# Designing a minibinder against an Anaerostipes PTS IIA component

A histidine, flanked by phenylalanines and leucines, marked the binding site on the target, the IIA component of a glucose-subfamily phosphotransferase system (PTS) from Anaerostipes. The binder had 63 residues. All structures and binding outcomes here were computed, not measured.

Target sequence: MALFSKGKEVFGCPMDGEVRPLDETPDRAFADGLLGDGVVIFPSGDKVFAPSAAKVNFTFPTRHAVGLETKSGYEYLIHVGINTNQLKGEGFHIYVEPGDYVNKGQLLLEFDQKLLKEKNLSEATPIVFANVENDNIEVLKAGRVKANEDLMVVKK

Starting binder: MTLKEKLLEALREFTKDIGFSEEQVKEFVEILREIMSGTDNERILRYIHKQLAVDYLIEKRNQ

Folding the sequences together gives this model.
């Protein structure tokens, strides 16, 4: 138990929504796993919470995505919507900066779902681990999931 | 030459080739450098570079 527990880390769901296999992401780079493996969430809410305690490695001026890194070295990306960098930050409010440390469940950003609909942009939100092999990610839930429920277990 | 250095040079050349001023090129290169400083992951670095290339095209088209 203790030995295997050191190799495993539980990640919470970053948002209320429908959790689907990553290959259902309406963007080929995410769907084909080019940025890593994980899941895609079709949100029912407008808030994004940290899946784990982590350092914020990067954000964009467009505020639609955040890169995070756990103390154990897992790097992951949460990308709100598809092609949403085109909004140039409109409709996004981000509460963290590169170099910040966040707790599991901490609010990272909010987004304007109505604006995405008006612009005909998908809200699909991939969460992918860039440095973890596919076989080392276990998805605990699919379908409807609430923010902060246990979603994935990642191991080395 | 590191991947970060290669991506910075690629962005510099791209923005010059499509007609941005020397000051604009410098600004965009510095934005890329700052964002890339948060990670050494090759997949993420290439993604960051691609995201900024799209931003340049959208900005130029909208002006």

The binder met the target with helix 2, helix 3 and the loop between them. Each step made replacements in the best binder so far, called the parent.

Step 1. Lysine 50 to glycine changed a helix 3 residue that had no steady target contact. According to the model, the replacement likely diminished binding greatly, and it was dropped. No reliable complex emerged. Contacts did not explain this, though flexible glycine may have destabilized the helix.

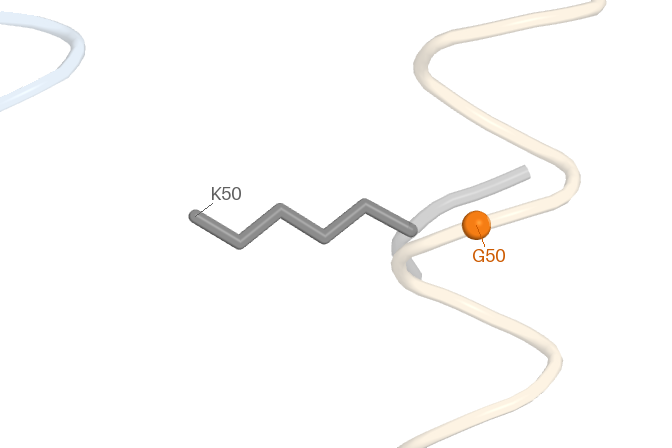
Lysine 50 (gray) to glycine (orange), overlaid on the parent's pose, with no target residue (blue in close-ups) near enough to draw. Throughout, dashed lines are the polar contacts of just the one model drawn; the description keeps to bonds found in a majority of the models.

Step 2. Isoleucine 44 to leucine altered a helix 3 side chain lying against target Phe58 and Ala130. In silico, affinity improved, and the variant became the parent. Leucine kept both contacts and reached target Glu75, while binder Thr39 met Phe58. Branching farther from the backbone probably suited both the surface and the helix.

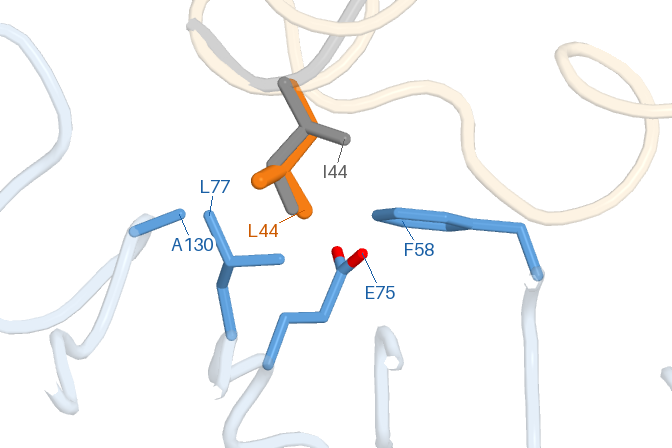
Isoleucine 44 to leucine, with target Phe58, Glu75, Leu77 and Ala130.

Step 3. Lysine 26 to asparagine, in helix 2, came with glycine 38 to tyrosine, in the loop. The lysine had no lasting target contact; the glycine's backbone hydrogen-bonded to target Asn57. The predicted result was a gain in binding, and both replacements were kept. Asn26 stayed off the interface, while Tyr38 lay against target Asn57 and Pro98. Binder Arg43 gained a hydrogen bond to the target's Leu34 backbone, and binder Asp55 one to Asn85. The added ring was the likelier cause, though neither replacement was tested alone.

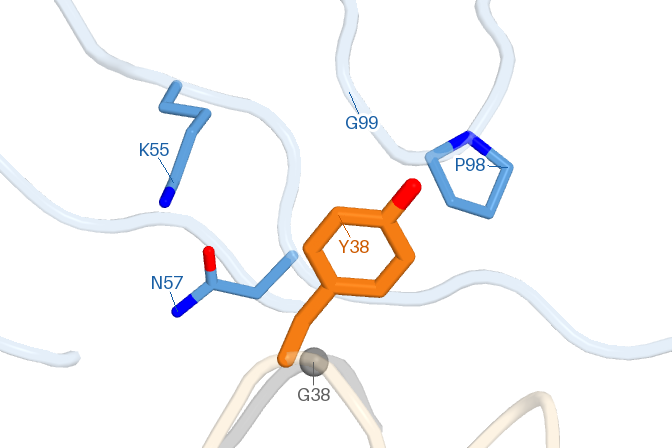
Glycine 38 to tyrosine, with target Lys55, Asn57, Pro98 and Gly99.

Step 4. Aspartate 55 to serine replaced the helix 3 residue now bonded to target Asn85. Carrying it, the binder formed a stronger modelled interaction and became the parent. Serine only grazed target Thr62 and Asn85. Binder Ile31 and Ile35 gained contacts with target Pro61 and Phe60 respectively, while binder Asn41 lost its hold on Ala130. Shedding the charge may have let helix 2 settle closer.

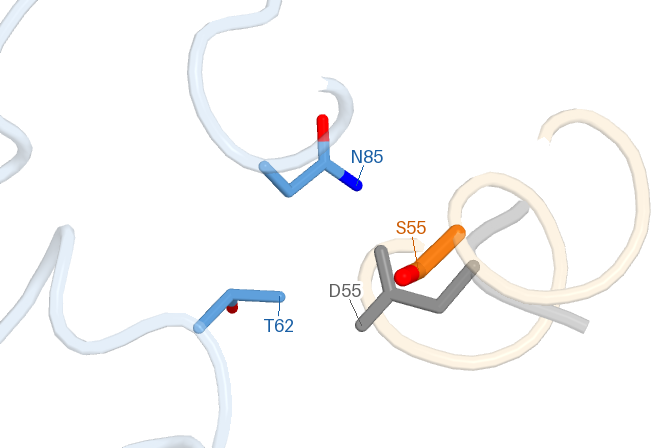
Aspartate 55 to serine, with target Thr62 and Asn85.

Step 5. Glutamine 51 to threonine shortened a helix 3 residue that touched target Phe60 and hydrogen-bonded to His64 and, through its own backbone, to Asn85. The binder was now predicted to bind less readily, so glutamine stayed. Threonine kept the Phe60 and Asn85 contacts but lost the His64 bond, probably for lack of reach.

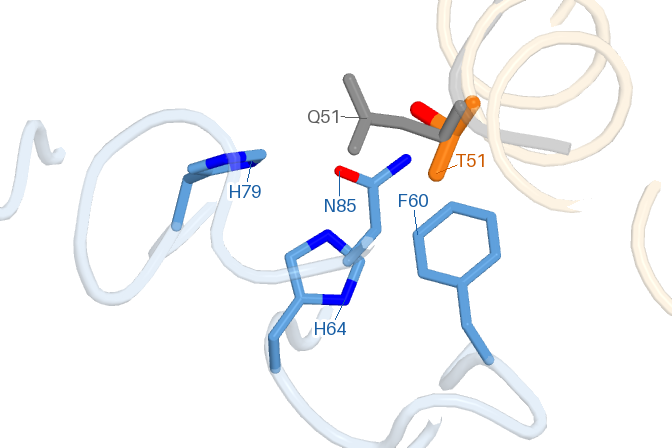
Glutamine 51 to threonine, with target Phe60, His64, His79 and Asn85.

Step 6. Asparagine 41 to aspartate changed a loop residue that only brushed target Glu75, Ala130 and Asn131. From what the model showed, it likely diminished binding sharply, and it was discarded. The binder could not be placed with confidence. The new negative charge may have repelled Glu75.

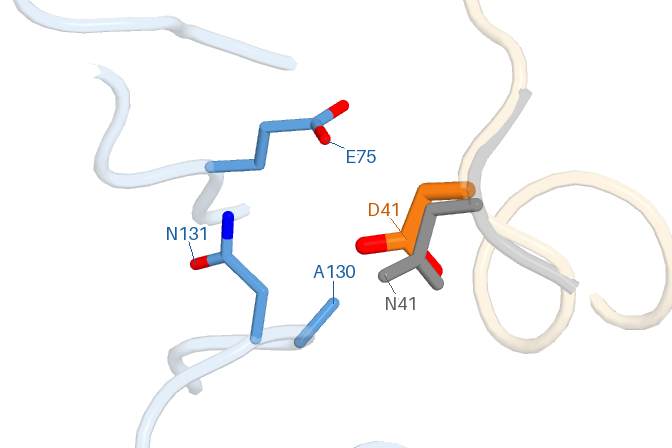
Asparagine 41 to aspartate, overlaid on the parent's pose, with target Glu75, Ala130 and Asn131.

Step 7. Arginine 43 to valine replaced a helix 3 residue that rested on target Leu35 and Ala130 and hydrogen-bonded to the backbones of Leu34 and Ala130. In silico, affinity declined steeply, and the parent stood. No dependable binding arrangement appeared, plausibly because a short nonpolar side chain could not supply those bonds.

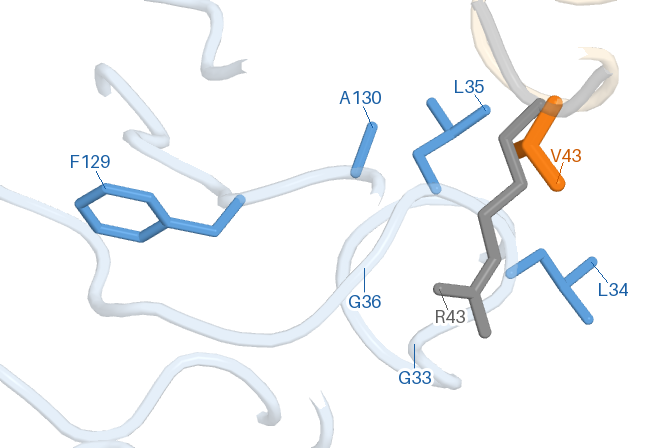
Arginine 43 to valine, overlaid on the parent's pose, with target Leu34, Leu35 and Ala130.

Step 8. Isoleucine 31 to valine trimmed a helix 2 residue touching target Pro61. The computed result for binding was rough parity with the parent, which was retained. Valine scarcely reached the proline, suggesting that this contact contributed little.

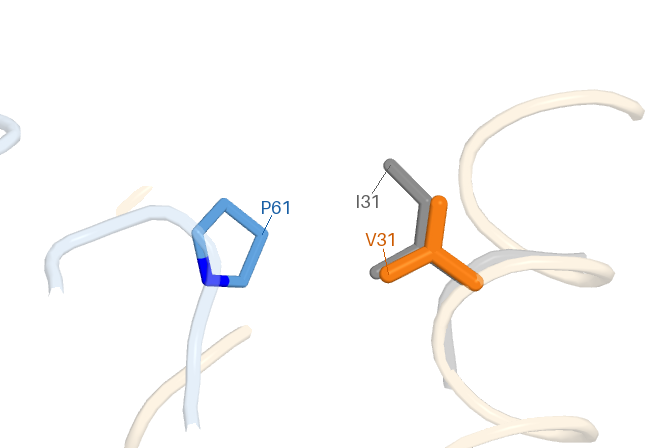
Isoleucine 31 to valine, with target Pro61.

Step 9. Tyrosine 38 to phenylalanine took the hydroxyl from the loop ring lying against target Asn57, Pro98 and Gly99. With it, the binder formed a far weaker predicted interaction, and tyrosine stayed. The ring kept Asn57 but left Pro98 and Gly99 for target Phe58, and binder Arg43 lost its Leu34 bond. The hydroxyl may have favored the placement beside Pro98, although it showed no hydrogen bond to the target.

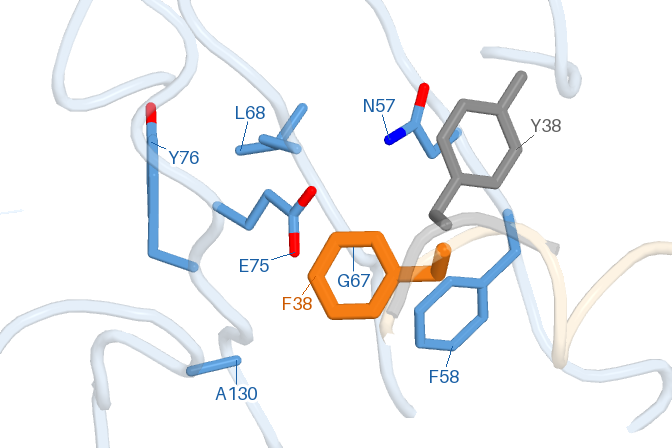
Tyrosine 38 to phenylalanine, with the parent overlaid on the new pose near target Asn57, Phe58 and Glu75.

Step 10. Glutamine 51 to leucine revisited the helix 3 partner of target Phe60, His64 and Asn85. The binder was now expected to bind much less readily, and the replacement was dropped. The pose shifted, putting leucine among target Leu35, Phe58, Phe60 and Leu77. Both hydrogen bonds at position 51 vanished, as did one each from binder Thr39 and Arg43. As with threonine, nonpolar contact apparently could not replace glutamine's polar reach.

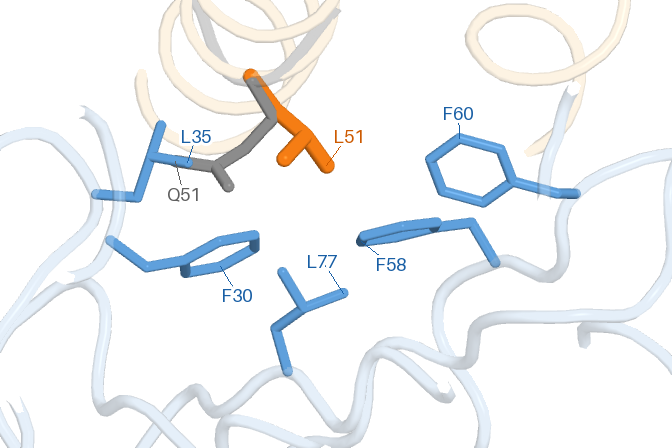
Glutamine 51 to leucine, with the parent overlaid on the new pose near target Leu35, Phe58, Phe60 and Leu77.

Step 11. Leucine 44 to glutamate changed the helix 3 residue by then nestled against target Phe58, Glu75, Leu77 and Ala130. By the model's account, it likely diminished binding severely, so leucine remained. The complex became uncertain. A carboxylate was probably costly to bury among nonpolar groups, especially beside Glu75.

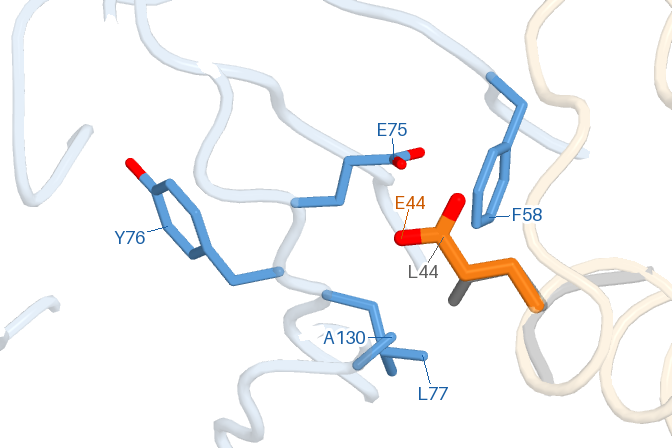
Leucine 44 to glutamate, overlaid on the parent's pose, with target Phe58, Glu75, Leu77 and Ala130.

Step 12. Arginine 43 to asparagine altered the helix 3 residue bridging the target backbone at Leu34 and Ala130. In silico, affinity fell far below that of the parent, which was kept. No trustworthy pose was found. Together with valine, this suggested that the position needed arginine's length or charge, beyond polarity alone.

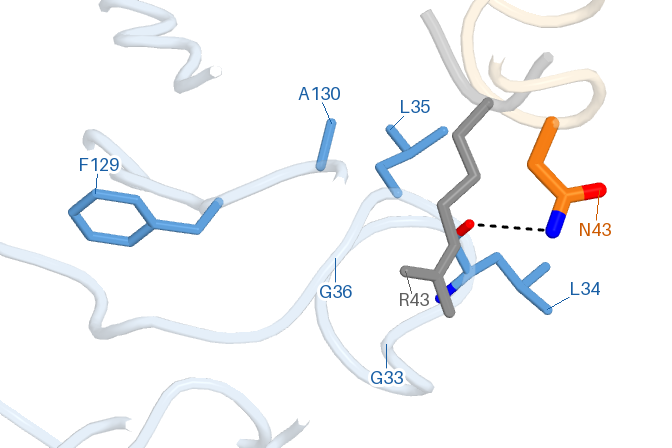
Arginine 43 to asparagine, with target Leu34, Leu35 and Ala130.

Step 13. Isoleucine 48 to phenylalanine enlarged a helix 3 side chain seated on target Phe58 and Phe60. The predicted result was a large loss of binding, and isoleucine stayed. The model settled on no convincing complex. A rigid ring was probably too bulky for that space.

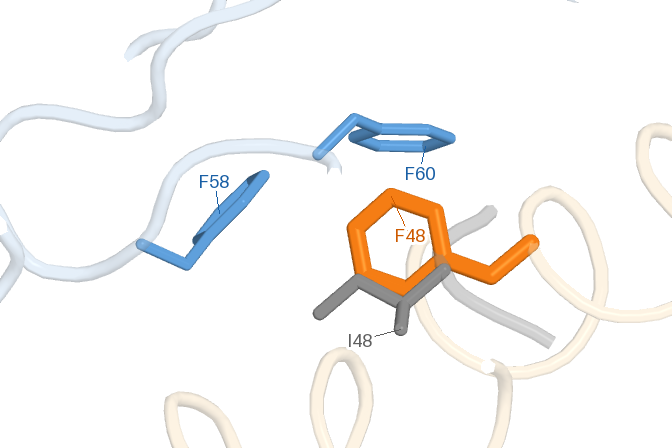
Isoleucine 48 to phenylalanine, with target Phe58 and Phe60.

Step 14. Tyrosine 38 to isoleucine returned to the loop residue covering target Asn57, Pro98 and Gly99. Carrying it, the binder formed a much weaker modelled interaction, and the parent was unchanged. Like phenylalanine, isoleucine touched target Asn57 and Phe58, and binder Arg43 lost its Leu34 bond. Both results suggested that a purely nonpolar side chain here was drawn away from Pro98 and Gly99.

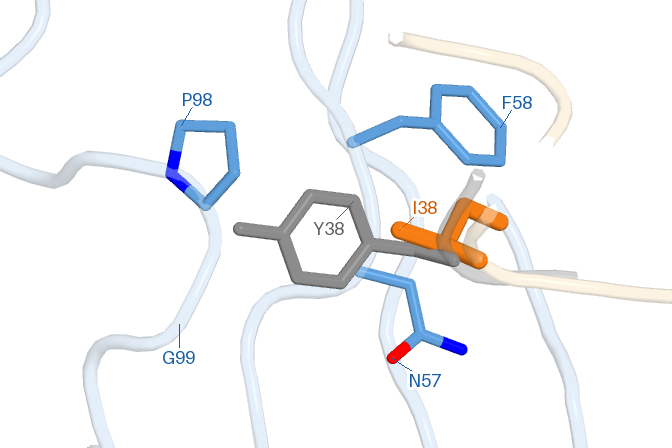
Tyrosine 38 to isoleucine, with target Asn57, Phe58, Pro98 and Gly99.

Step 15. Isoleucine 35 to threonine changed a helix 2 residue touching target Phe58 and Phe60. The binder was now predicted to bind more readily, and it became the parent. Threonine kept only Phe60, so the contacts did not explain the gain. A smaller, more polar group may have been easier to accommodate.

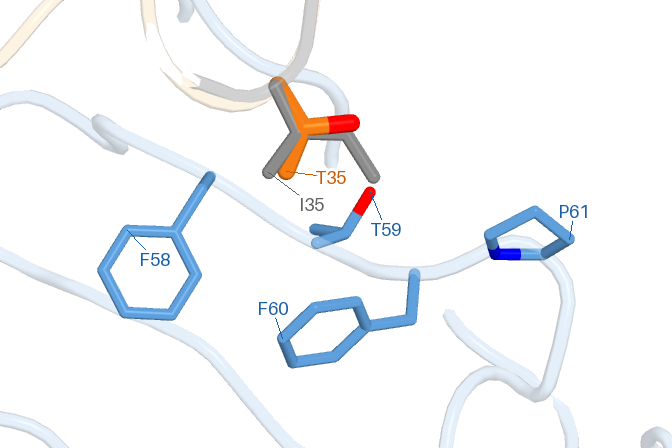
Isoleucine 35 to threonine, with target Phe58, Thr59, Phe60 and Pro61.

Step 16. Threonine 39 to serine and asparagine 41 to leucine were made together in the loop. The threonine hydrogen-bonded to target Glu75; the asparagine skimmed Glu75, Ala130 and Asn131. According to the model, the pair likely diminished binding greatly, and neither was kept. The binder's placement was unresolved. Serine may have loosened the loop, or leucine may have suited it poorly, but their effects could not be separated.

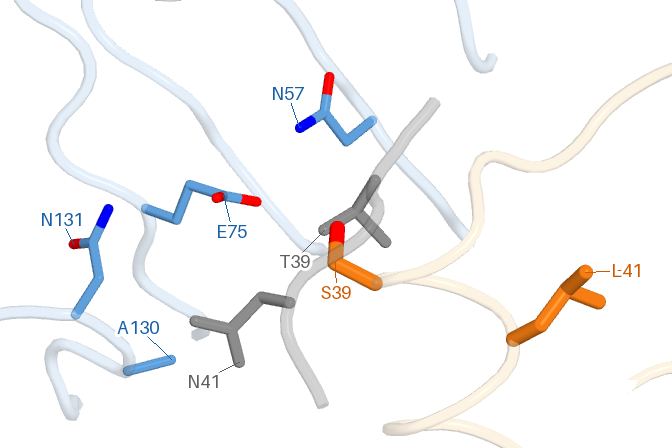
Threonine 39 to serine and asparagine 41 to leucine, overlaid on the parent's pose, with target Asn57, Glu75, Ala130 and Asn131.

Step 17. Tyrosine 47 to tryptophan enlarged the helix 3 ring that sat among target Leu35, Phe58, Phe60 and Leu77 and hydrogen-bonded to the site's histidine, His79. In silico, affinity declined sharply, and tyrosine remained. In a shifted pose, tryptophan bonded to the target's Leu35 backbone and touched Phe58, Tyr76, Leu77 and Ala130. Binder Glu27 gained a salt bridge to target Lys88, but the bonds to His79 and Glu75 were lost. The larger ring apparently did not fit tyrosine's place.

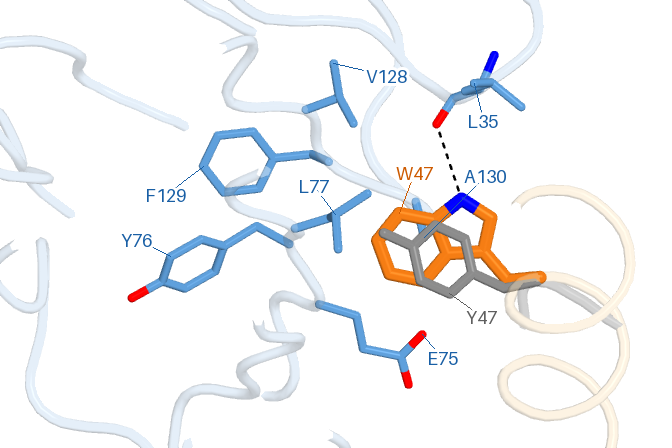
Tyrosine 47 to tryptophan, with the parent overlaid on the new pose near target Leu35, Tyr76, Leu77 and Ala130.

The best design came from step 15 and carried Asn26, Thr35, Tyr38, Leu44 and Ser55. It was predicted to bind far better than the start, with a confidently modelled interface.

Final binder: MTLKEKLLEALREFTKDIGFSEEQVNEFVEILRETMSYTDNERLLRYIHKQLAVSYLIEKRNQ

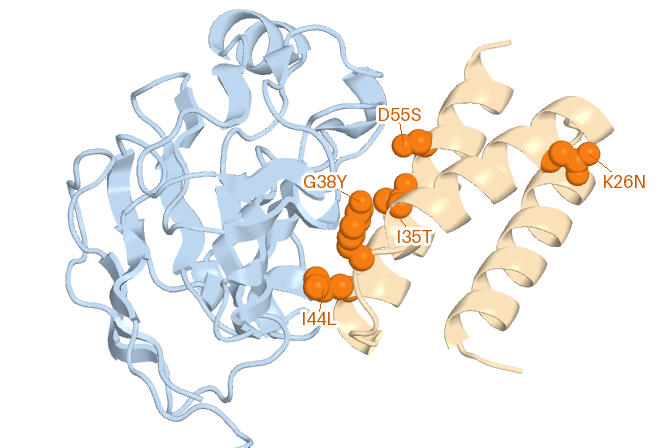
The final complex, with the target pale blue, the binder pale orange and the replaced side chains as orange spheres.

The predictions favored a binder whose helix 3 covered the target's nonpolar patch around Phe58 and Phe60, with medium aliphatic side chains at 44 and 48 and a tyrosine at 47 reaching target His79. Around that core they favored long polar residues: binder Arg43 for the target backbone at Leu34 and Ala130, and Gln51 for target His64. The preferred binder loop had Tyr38 against target Pro98 and Gly99, Thr39 bonded to Glu75, and a neutral Asn41. Small hydroxyl side chains suited binder positions 35 and 55, while 31 accepted isoleucine or valine. The predictions argued against acids near target Glu75, larger rings at binder positions 47 and 48, shorter residues at 43 and 51, purely nonpolar ones at 38, and glycine at 50.